The target was a signal transducing protein from Thermoactinomycetaceae, possibly a single domain of it.

Target sequence (residues unprefixed): MLFREKMIVIHQSFGTPRVLYSLRNRLERHNIHSELRIHRGKKQWTTCQLLVPKKEYPKALELLNRYKKELEQA

Starting antibody Fv (heavy chain H:, light chain L:, each numbered sequentially): VH: QVQLQQSGPRLVRPSQTLSLTCAISGDSITNDLLSWNWIRQSPSRGLEWLGYTDYDGRWKNDYAVSVKSRITVNPDTSRNQFTLQLNSVTPEDTALYYCARLLLEGAFMYWGQGTLVTVSS VL: QSALTQPASVSGSPGQSITISCTGTSSDSRYAEYASWYQQHPDKAPKVLLYYANERASGVSSRFSGSKSGNTASLTISGLQAEDQADYHCSSRLNDNTWVFGGGTKLTVL

Structure prediction before any mutation:
Amino acid sequence: MLFREKMIVIHQSFGTPRVLYSLRNRLERHNIHSELRIHRGKKQWTTCQLLVPKKEYPKALELLNRYKKELEQA
Amino acid sequence: QVQLQQSGPRLVRPSQTLSLTCAISGDSITNDLLSWNWIRQSPSRGLEWLGYTDYDGRWKNDYAVSVKSRITVNPDTSRNQFTLQLNSVTPEDTALYYCARLLLEGAFMYWGQGTLVTVSS
Amino acid sequence: QSALTQPASVSGSPGQSITISCTGTSSDSRYAEYASWYQQHPDKAPKVLLYYANERASGVSSRFSGSKSGNTASLTISGLQAEDQADYHCSSRLNDNTWVFGGGTKLTVL
């Protein structure tokens, strides 16, 4: 029986997930697995979630915070 | 450095069209992580988001309900700028108008200098 | 009538801390999660302080911090200084494509 690693949300957005694609790409380049989940809600509220393995959360969070600062300048 | 430079007339007569331009330097209007916005400010209504344009393989727009029937925001890729066109203005449209660059799903990180537009006879 | 409610004014003395609230008109916590905050001095454009509720923009003093609880986002200014006297605005998404600002808060430093 295989144990699946617990995935936790590291970033959430509403509507278009363009920023989430950019964040995911940055994580993948640093060998951090991630998943994107899209939840369709009422009244034009689409929620997009980016998830990482729980054990990677500290490294992933640091990386994404640094990257978000880069995006401020771009 | 990213800069947003506004231009356009400061006095517009009622029923006419208000037109403003925002020129972008230090970034590209086609950057697909950004959107290009117009916001106005008046004593009675404070800051009021008006609308945007962005590029995601194609140009997209959306506008505040309060002005949706009268507003257009247009990109100009050749000049790296975008415009506000607000039709059929009244004195209620008198305000300080800003353009602003939004980092998608974040904040309006860069603002133009502002243009005070008076709508009067 | 804004979808985001802020107090019209707040005041504090130098060295103290103050908090400004920004509350959505529904119980949807998404308004607070994506809140952004702007400082505006007279005759100046707004300047971003915080986004994603609690992330400080580059170059912004650590005296400015943000938090969220339910559908309310909060801006806290610690070690209050005279130059903090300004208008403060919150903003968030109204839906997938549109944005809204709160009514603004005038901070007076006494």

Every effect reported here rests on a computed assessment of a predicted interface, and neither structures nor outcomes were measured.

## Variant 1: L:Asp96Ile

L:Asp96 in CDR-L3 lay against Gly15, Gln44, Trp45 and Thr46, hydrogen-bonding to the backbone and side chain of Thr46. Isoleucine was strongly disfavored by the calculation, and the start remained the working design. The variant could not be placed reliably on the target. A branched hydrocarbon cannot form the Thr46 bonds, which probably helped anchor the loop.

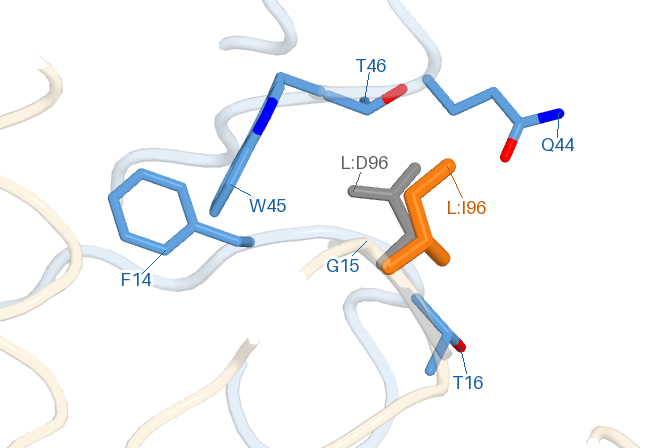
L:Asp96Ile overlaid on the earlier pose near Gly15, Trp45 and Thr46, with the old side chain gray, the new one orange and target residues blue. Throughout, dashed lines are the polar contacts of just the one model drawn; a bond that most other predictions lack is treated as absent in the text.

## Variant 2: H:Asp32Lys and L:Tyr52Arg

H:Asp32 in CDR-H1 only grazed Arg18, while L:Tyr52 in CDR-L2 rested on His11. The double mutant ranked better and became the working design. The H:Lys32 backbone hydrogen-bonded to Arg18, L:Arg52 to the Gln12 backbone, and H:Glu105 to His11. These bonds may have outweighed losses that included the salt bridge between L:Glu55 and Lys68, but neither mutation was tested alone.

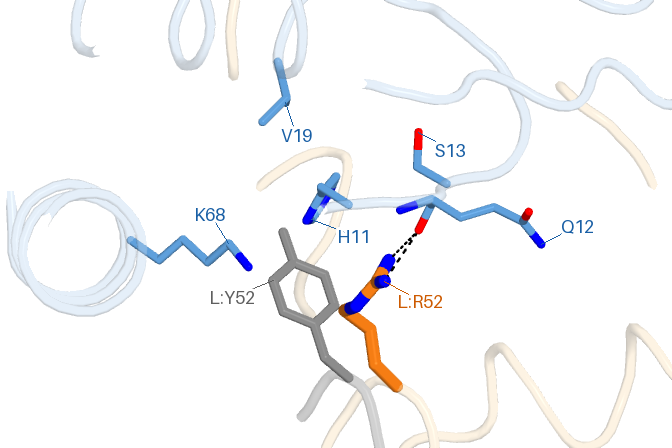
L:Tyr52Arg with target His11, Gln12, Ser13 and Lys68.

## Variant 3: L:Ser58Gly and L:Arg93Asp

L:Ser58 in CDR-L2 hydrogen-bonded to Glu72 and Gln73, and L:Arg93 in CDR-L3 bonded to the Phe14 backbone and contacted Trp45. The ranking hardly moved, and neither mutation was kept. L:Gly58 retained a backbone bond to Glu72, whereas L:Asp93 made no persistent contact. Both original side chains appeared dispensable.

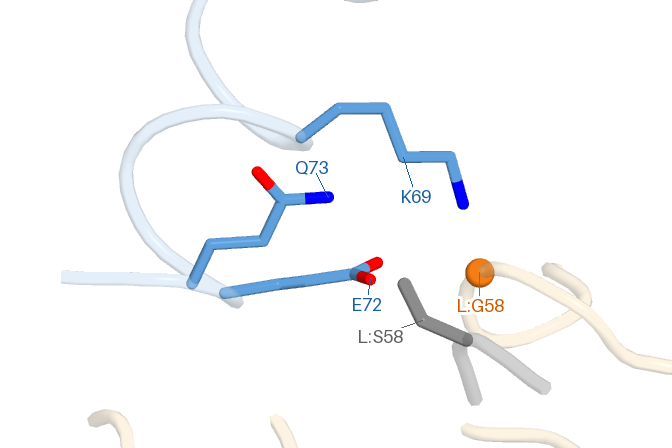
L:Ser58Gly beside target Lys69, Glu72 and Gln73.

## Variant 4: H:Arg101Met

H:Arg101 in CDR-H3 donated a hydrogen bond to the backbone of Ala74. Methionine left the modelled interaction essentially unchanged and was not adopted. It had no lasting target contact, suggesting that a bond to the possibly mobile chain end contributed little.

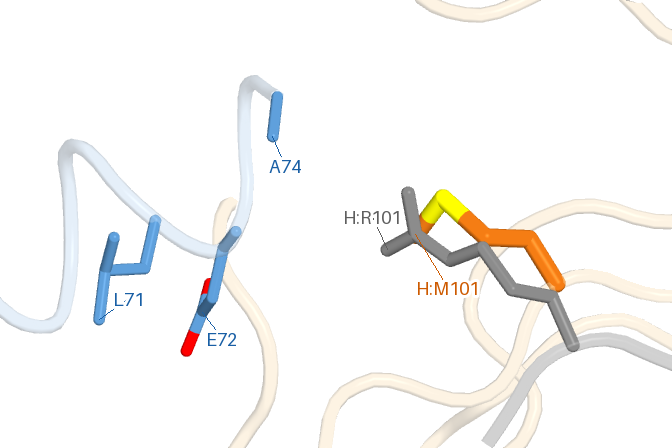
H:Arg101Met near target Leu71, Glu72 and Ala74.

## Variant 5: L:Arg93Asn

L:Arg93, the partner of Trp45 and the Phe14 backbone, was now mutated alone. The calculation was indifferent, so arginine stayed. Asparagine merely brushed Trp45 and lost the Phe14 bond. As with aspartate, the interface seemed to need neither the reach nor the charge of arginine here.

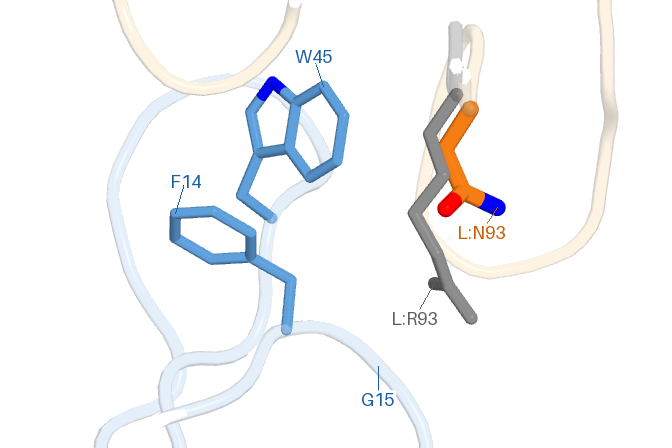
L:Arg93Asn with target Phe14, Gly15 and Trp45.

## Variant 6: H:Asp54Tyr

H:Asp54 in CDR-H2 formed a salt bridge with Arg18 in a target loop. The tyrosine variant ranked worse and was dropped. Its ring lay against Arg18, but that arginine lost its salt bridge to H:Asp56 as well, along with contacts to H:Leu33 and the H:Tyr55 backbone. A bulky neutral residue probably disrupted the acidic site holding it.

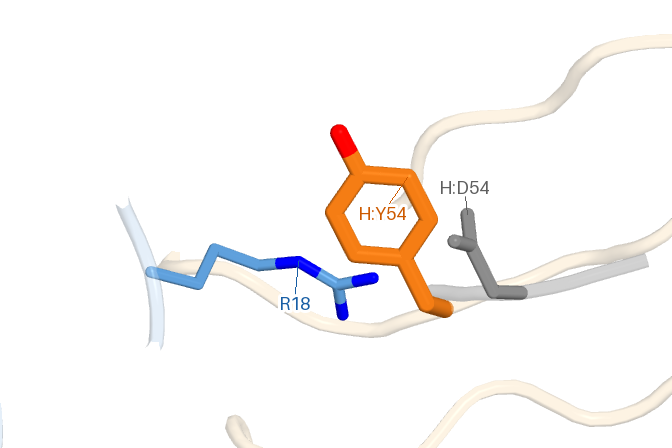
H:Asp54Tyr beside target Arg18.

## Variant 7: L:Ala57Arg

L:Ala57 in CDR-L2 made only marginal contact with Lys69 and Glu72 on a target helix. Arginine was expected to enhance affinity and entered the working design. It settled against Glu72, so added contact and a positive charge near the acid plausibly helped, although no salt bridge was modelled.

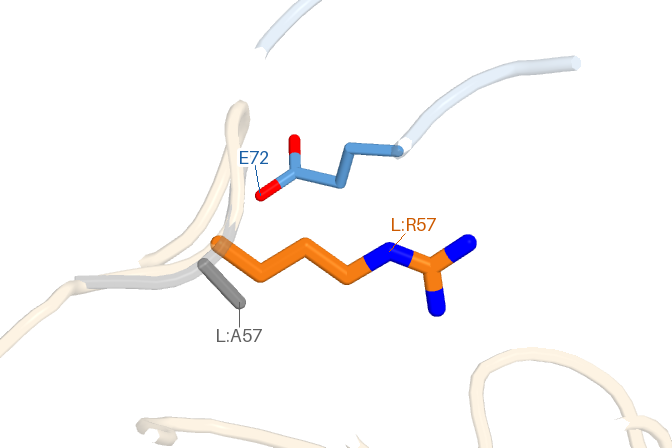
L:Ala57Arg beside target Glu72.

## Variant 8: H:Asp54Phe and H:Glu105Asp

H:Asp54 paired with Arg18, while H:Glu105 in CDR-H3 hydrogen-bonded to His11 and Ser13 and touched Val19. The modelled interaction got weaker, and both mutations were discarded. H:Phe54 made no consistent contact, and Arg18 also lost H:Lys32, H:Tyr55 and H:Leu104 as partners. The shorter H:Asp105 bonded to His11 but no longer to Ser13. The resemblance to variant 6 suggested disruption around Arg18, though either mutation could have contributed.

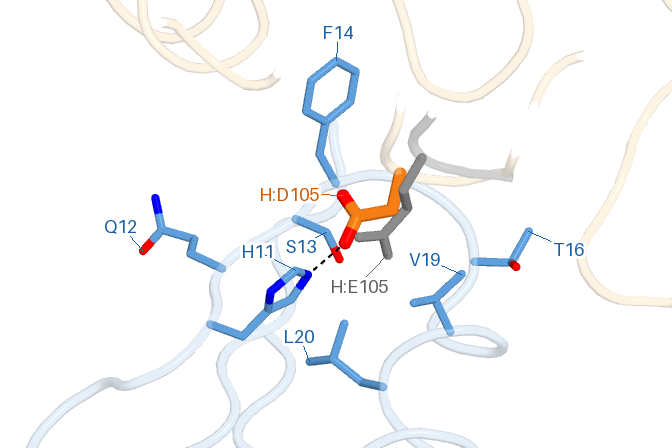
H:Glu105Asp with target His11, Ser13 and Val19.

## Variant 9: H:Glu105Asn and L:Glu33Leu

H:Glu105 engaged His11, Ser13 and Val19, and L:Glu33 in CDR-L1 leaned on Phe14. The pair ranked level with the working design and was not retained. H:Asn105 kept Ser13 and Val19 and exchanged the His11 bond for one to the Phe14 backbone, while L:Leu33 lost steady contact. Gains and losses may have balanced.

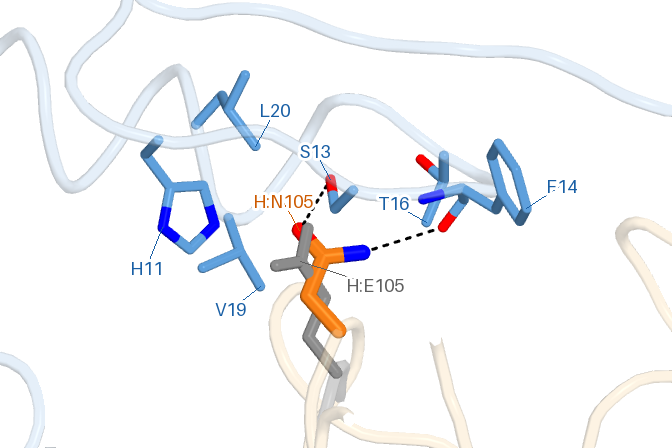
H:Glu105Asn in the double mutant, with target Ser13, Phe14 and Val19.

## Variant 10: H:Glu105Asn

The same mutation was made alone, replacing the carboxylate bonded to His11 and Ser13. Predicted affinity was again similar, and glutamate stayed. Asparagine held Ser13 and Val19 but released His11, implying that neither that bond nor the negative charge was essential.

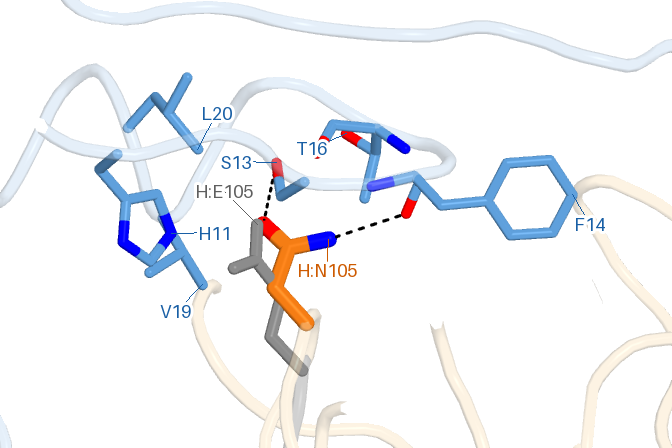
H:Glu105Asn alone, with target His11, Ser13 and Val19.

## Variant 11: L:Ser58Gln

L:Ser58 hydrogen-bonded to Glu72 through its backbone and hydroxyl. Glutamine was neither favored nor disfavored, and was not kept. Its side chain bonded to Gln73 instead. The backbone bond to Glu72 survived, as it had with glycine, which may explain the tolerance of this position.

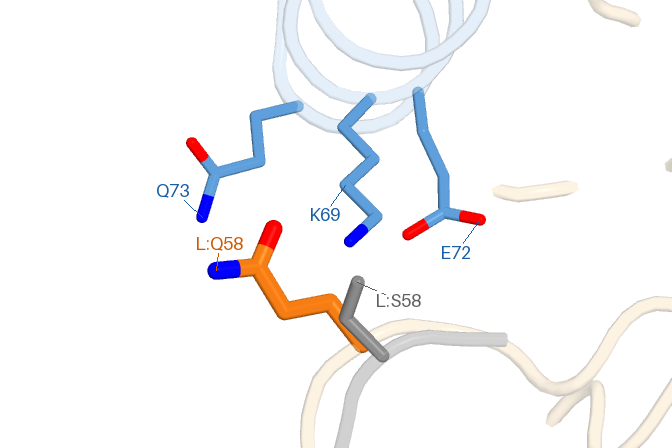
L:Ser58Gln near target Lys69, Glu72 and Gln73.

## Variant 12: L:Arg30Met

L:Arg30 in CDR-L1 lay against the aromatic residues Phe14 and Trp45. Methionine ranked about the same, leaving the working design unaltered. It retained Phe14, while L:Asn95 picked up Trp45. A flexible, unbranched chain could apparently stand in for the aliphatic part of arginine.

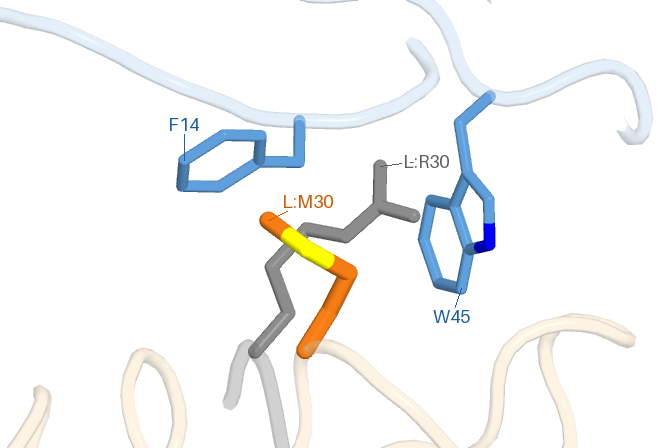
L:Arg30Met with target Phe14 and Trp45.

## Variant 13: L:Tyr34Ala

L:Tyr34 in CDR-L1 covered Ser13 and Phe14 on a target strand and hydrogen-bonded to the Phe14 backbone. The calculation favored alanine, which was carried forward. L:Ala34 still touched Phe14, and H:Glu105 gave up His11 while gaining contact with Pro17 and bonds to the Arg18 and Val19 backbone. Removing the ring may have let CDR-H3 sit more closely against this stretch of the target.

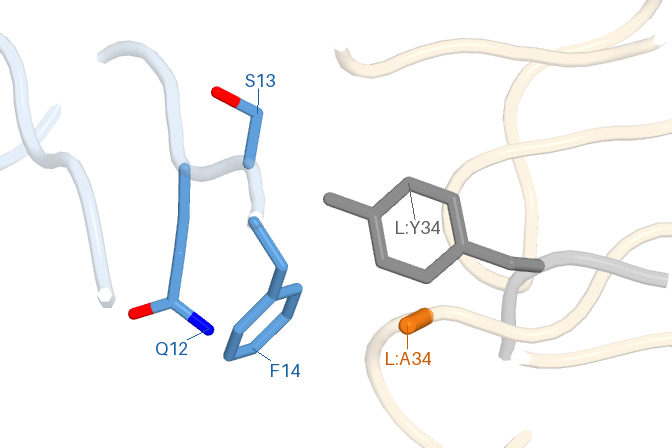
L:Tyr34Ala beside target Gln12, Ser13 and Phe14.

## Variant 14: H:Glu105Ile

H:Glu105 now contacted Pro17 and hydrogen-bonded to Ser13 and the backbone of Arg18, Val19 and Leu20. Isoleucine made no appreciable difference to the ranking and was not adopted. It lost those bonds and rested against His11, Val19 and Lys68. This packing, with new bonds from L:Arg52 to Gln12 and L:Leu94 to Trp45, may have compensated.

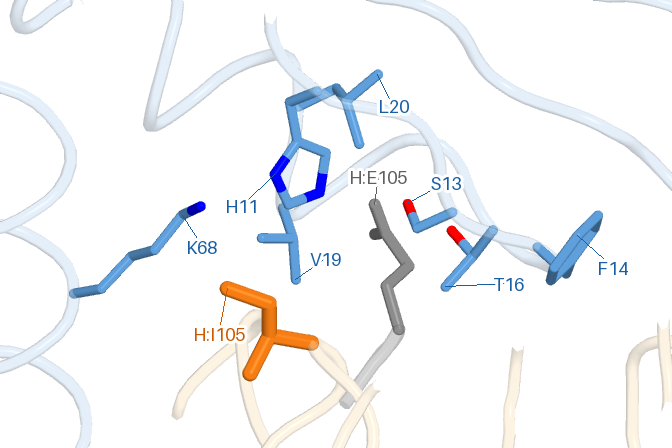
H:Glu105Ile with target His11, Val19 and Lys68.

## Variant 15: H:Leu103Val

H:Leu103 in CDR-H3 made a hydrophobic contact with the helical Leu71. Valine was expected to reduce affinity sharply and was rejected. It still touched Leu71, but H:Leu104 lost Arg18, and H:Glu105 lost Pro17 and its bond to the Arg18 backbone. The shorter, β-branched residue may have shifted the loop, although the contacts only partly explained so large an effect.

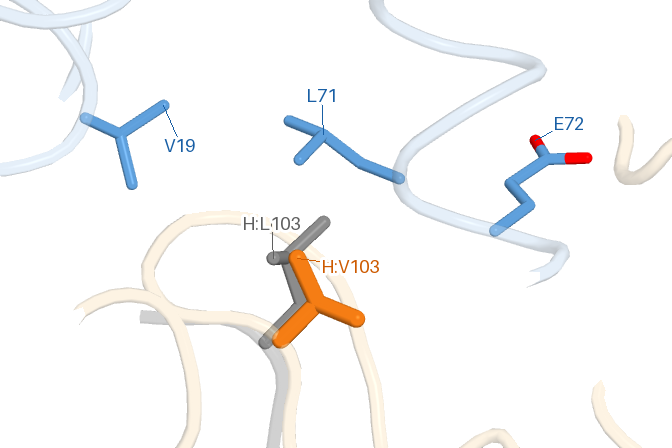
H:Leu103Val near target Val19, Leu71 and Glu72.

## Variant 16: L:Arg30Trp

Besides contacting Phe14 and Trp45, L:Arg30 by now bonded to the Trp45 backbone. With tryptophan the modelled interaction got weaker, so arginine remained. The indole scarcely reached either aromatic residue, and L:Ala34 lost Phe14. A broad, rigid ring probably fitted poorly where flexible arginine and, earlier, methionine had been accommodated.

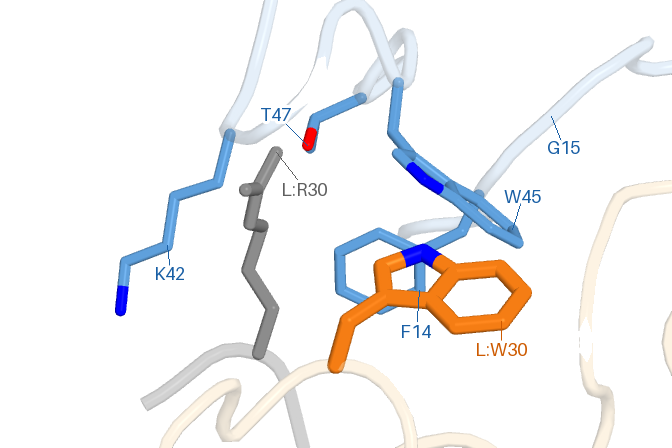
L:Arg30Trp with target Phe14, Lys42 and Trp45.

## Variant 17: H:Glu105Ser and L:Leu94Tyr

H:Glu105 linked Ser13 with the segment from Pro17 to Leu20, whereas L:Leu94 in CDR-L3 only skimmed Trp45. The combination ranked worse and was set aside. H:Ser105 kept the Ser13 bond and Val19 contact but lost the backbone bonds, and L:Tyr94 remained peripheral. Serine may have been too small to fill the space that asparagine and isoleucine could, but the mutations were not separated.

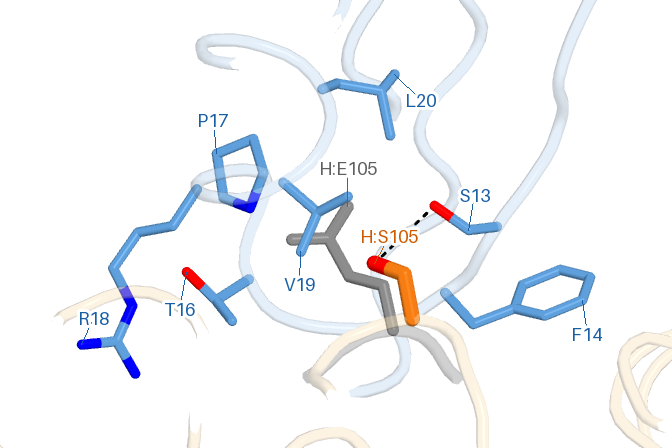
H:Glu105Ser with target Ser13, Pro17, Arg18, Val19 and Leu20.

## Resulting design

The best design was variant 13, carrying H:Asp32Lys, L:Tyr34Ala, L:Tyr52Arg and L:Ala57Arg. It ranked far better than the start, and its interface was predicted with moderate confidence.

Sequence: VH: QVQLQQSGPRLVRPSQTLSLTCAISGDSITNKLLSWNWIRQSPSRGLEWLGYTDYDGRWKNDYAVSVKSRITVNPDTSRNQFTLQLNSVTPEDTALYYCARLLLEGAFMYWGQGTLVTVSS VL: QSALTQPASVSGSPGQSITISCTGTSSDSRYAEAASWYQQHPDKAPKVLLYRANERRSGVSSRFSGSKSGNTASLTISGLQAEDQADYHCSSRLNDNTWVFGGGTKLTVL

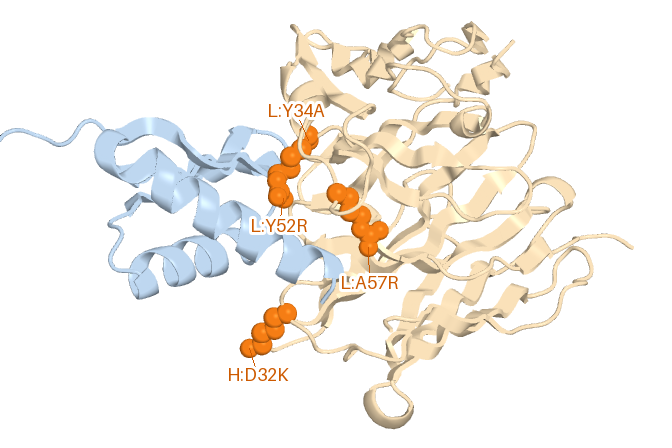
The final complex, with the target pale blue, the binder pale orange and side chains differing from the start as orange spheres.

## What the predictions favored

The predictions favored aspartate at L:96 for hydrogen bonds to Thr46, leucine at H:103 against Leu71, and aspartate at H:54, beside H:Asp56, to pair with Arg18. They also preferred a long, flexible residue at L:30 and a small one at L:34 next to Phe14, and arginine at L:57 against Glu72. H:Lys32 and L:Arg52 were supported only as a pair.

H:101, L:58 and L:93 tolerated the replacements tried despite losing hydrogen bonds. H:105 accepted asparagine or isoleucine, while aspartate and serine there appeared only in disfavored double mutants. By the calculation, the changes to avoid were aromatic rings at H:54, tryptophan at L:30 and, above all, isoleucine at L:96 and valine at H:103.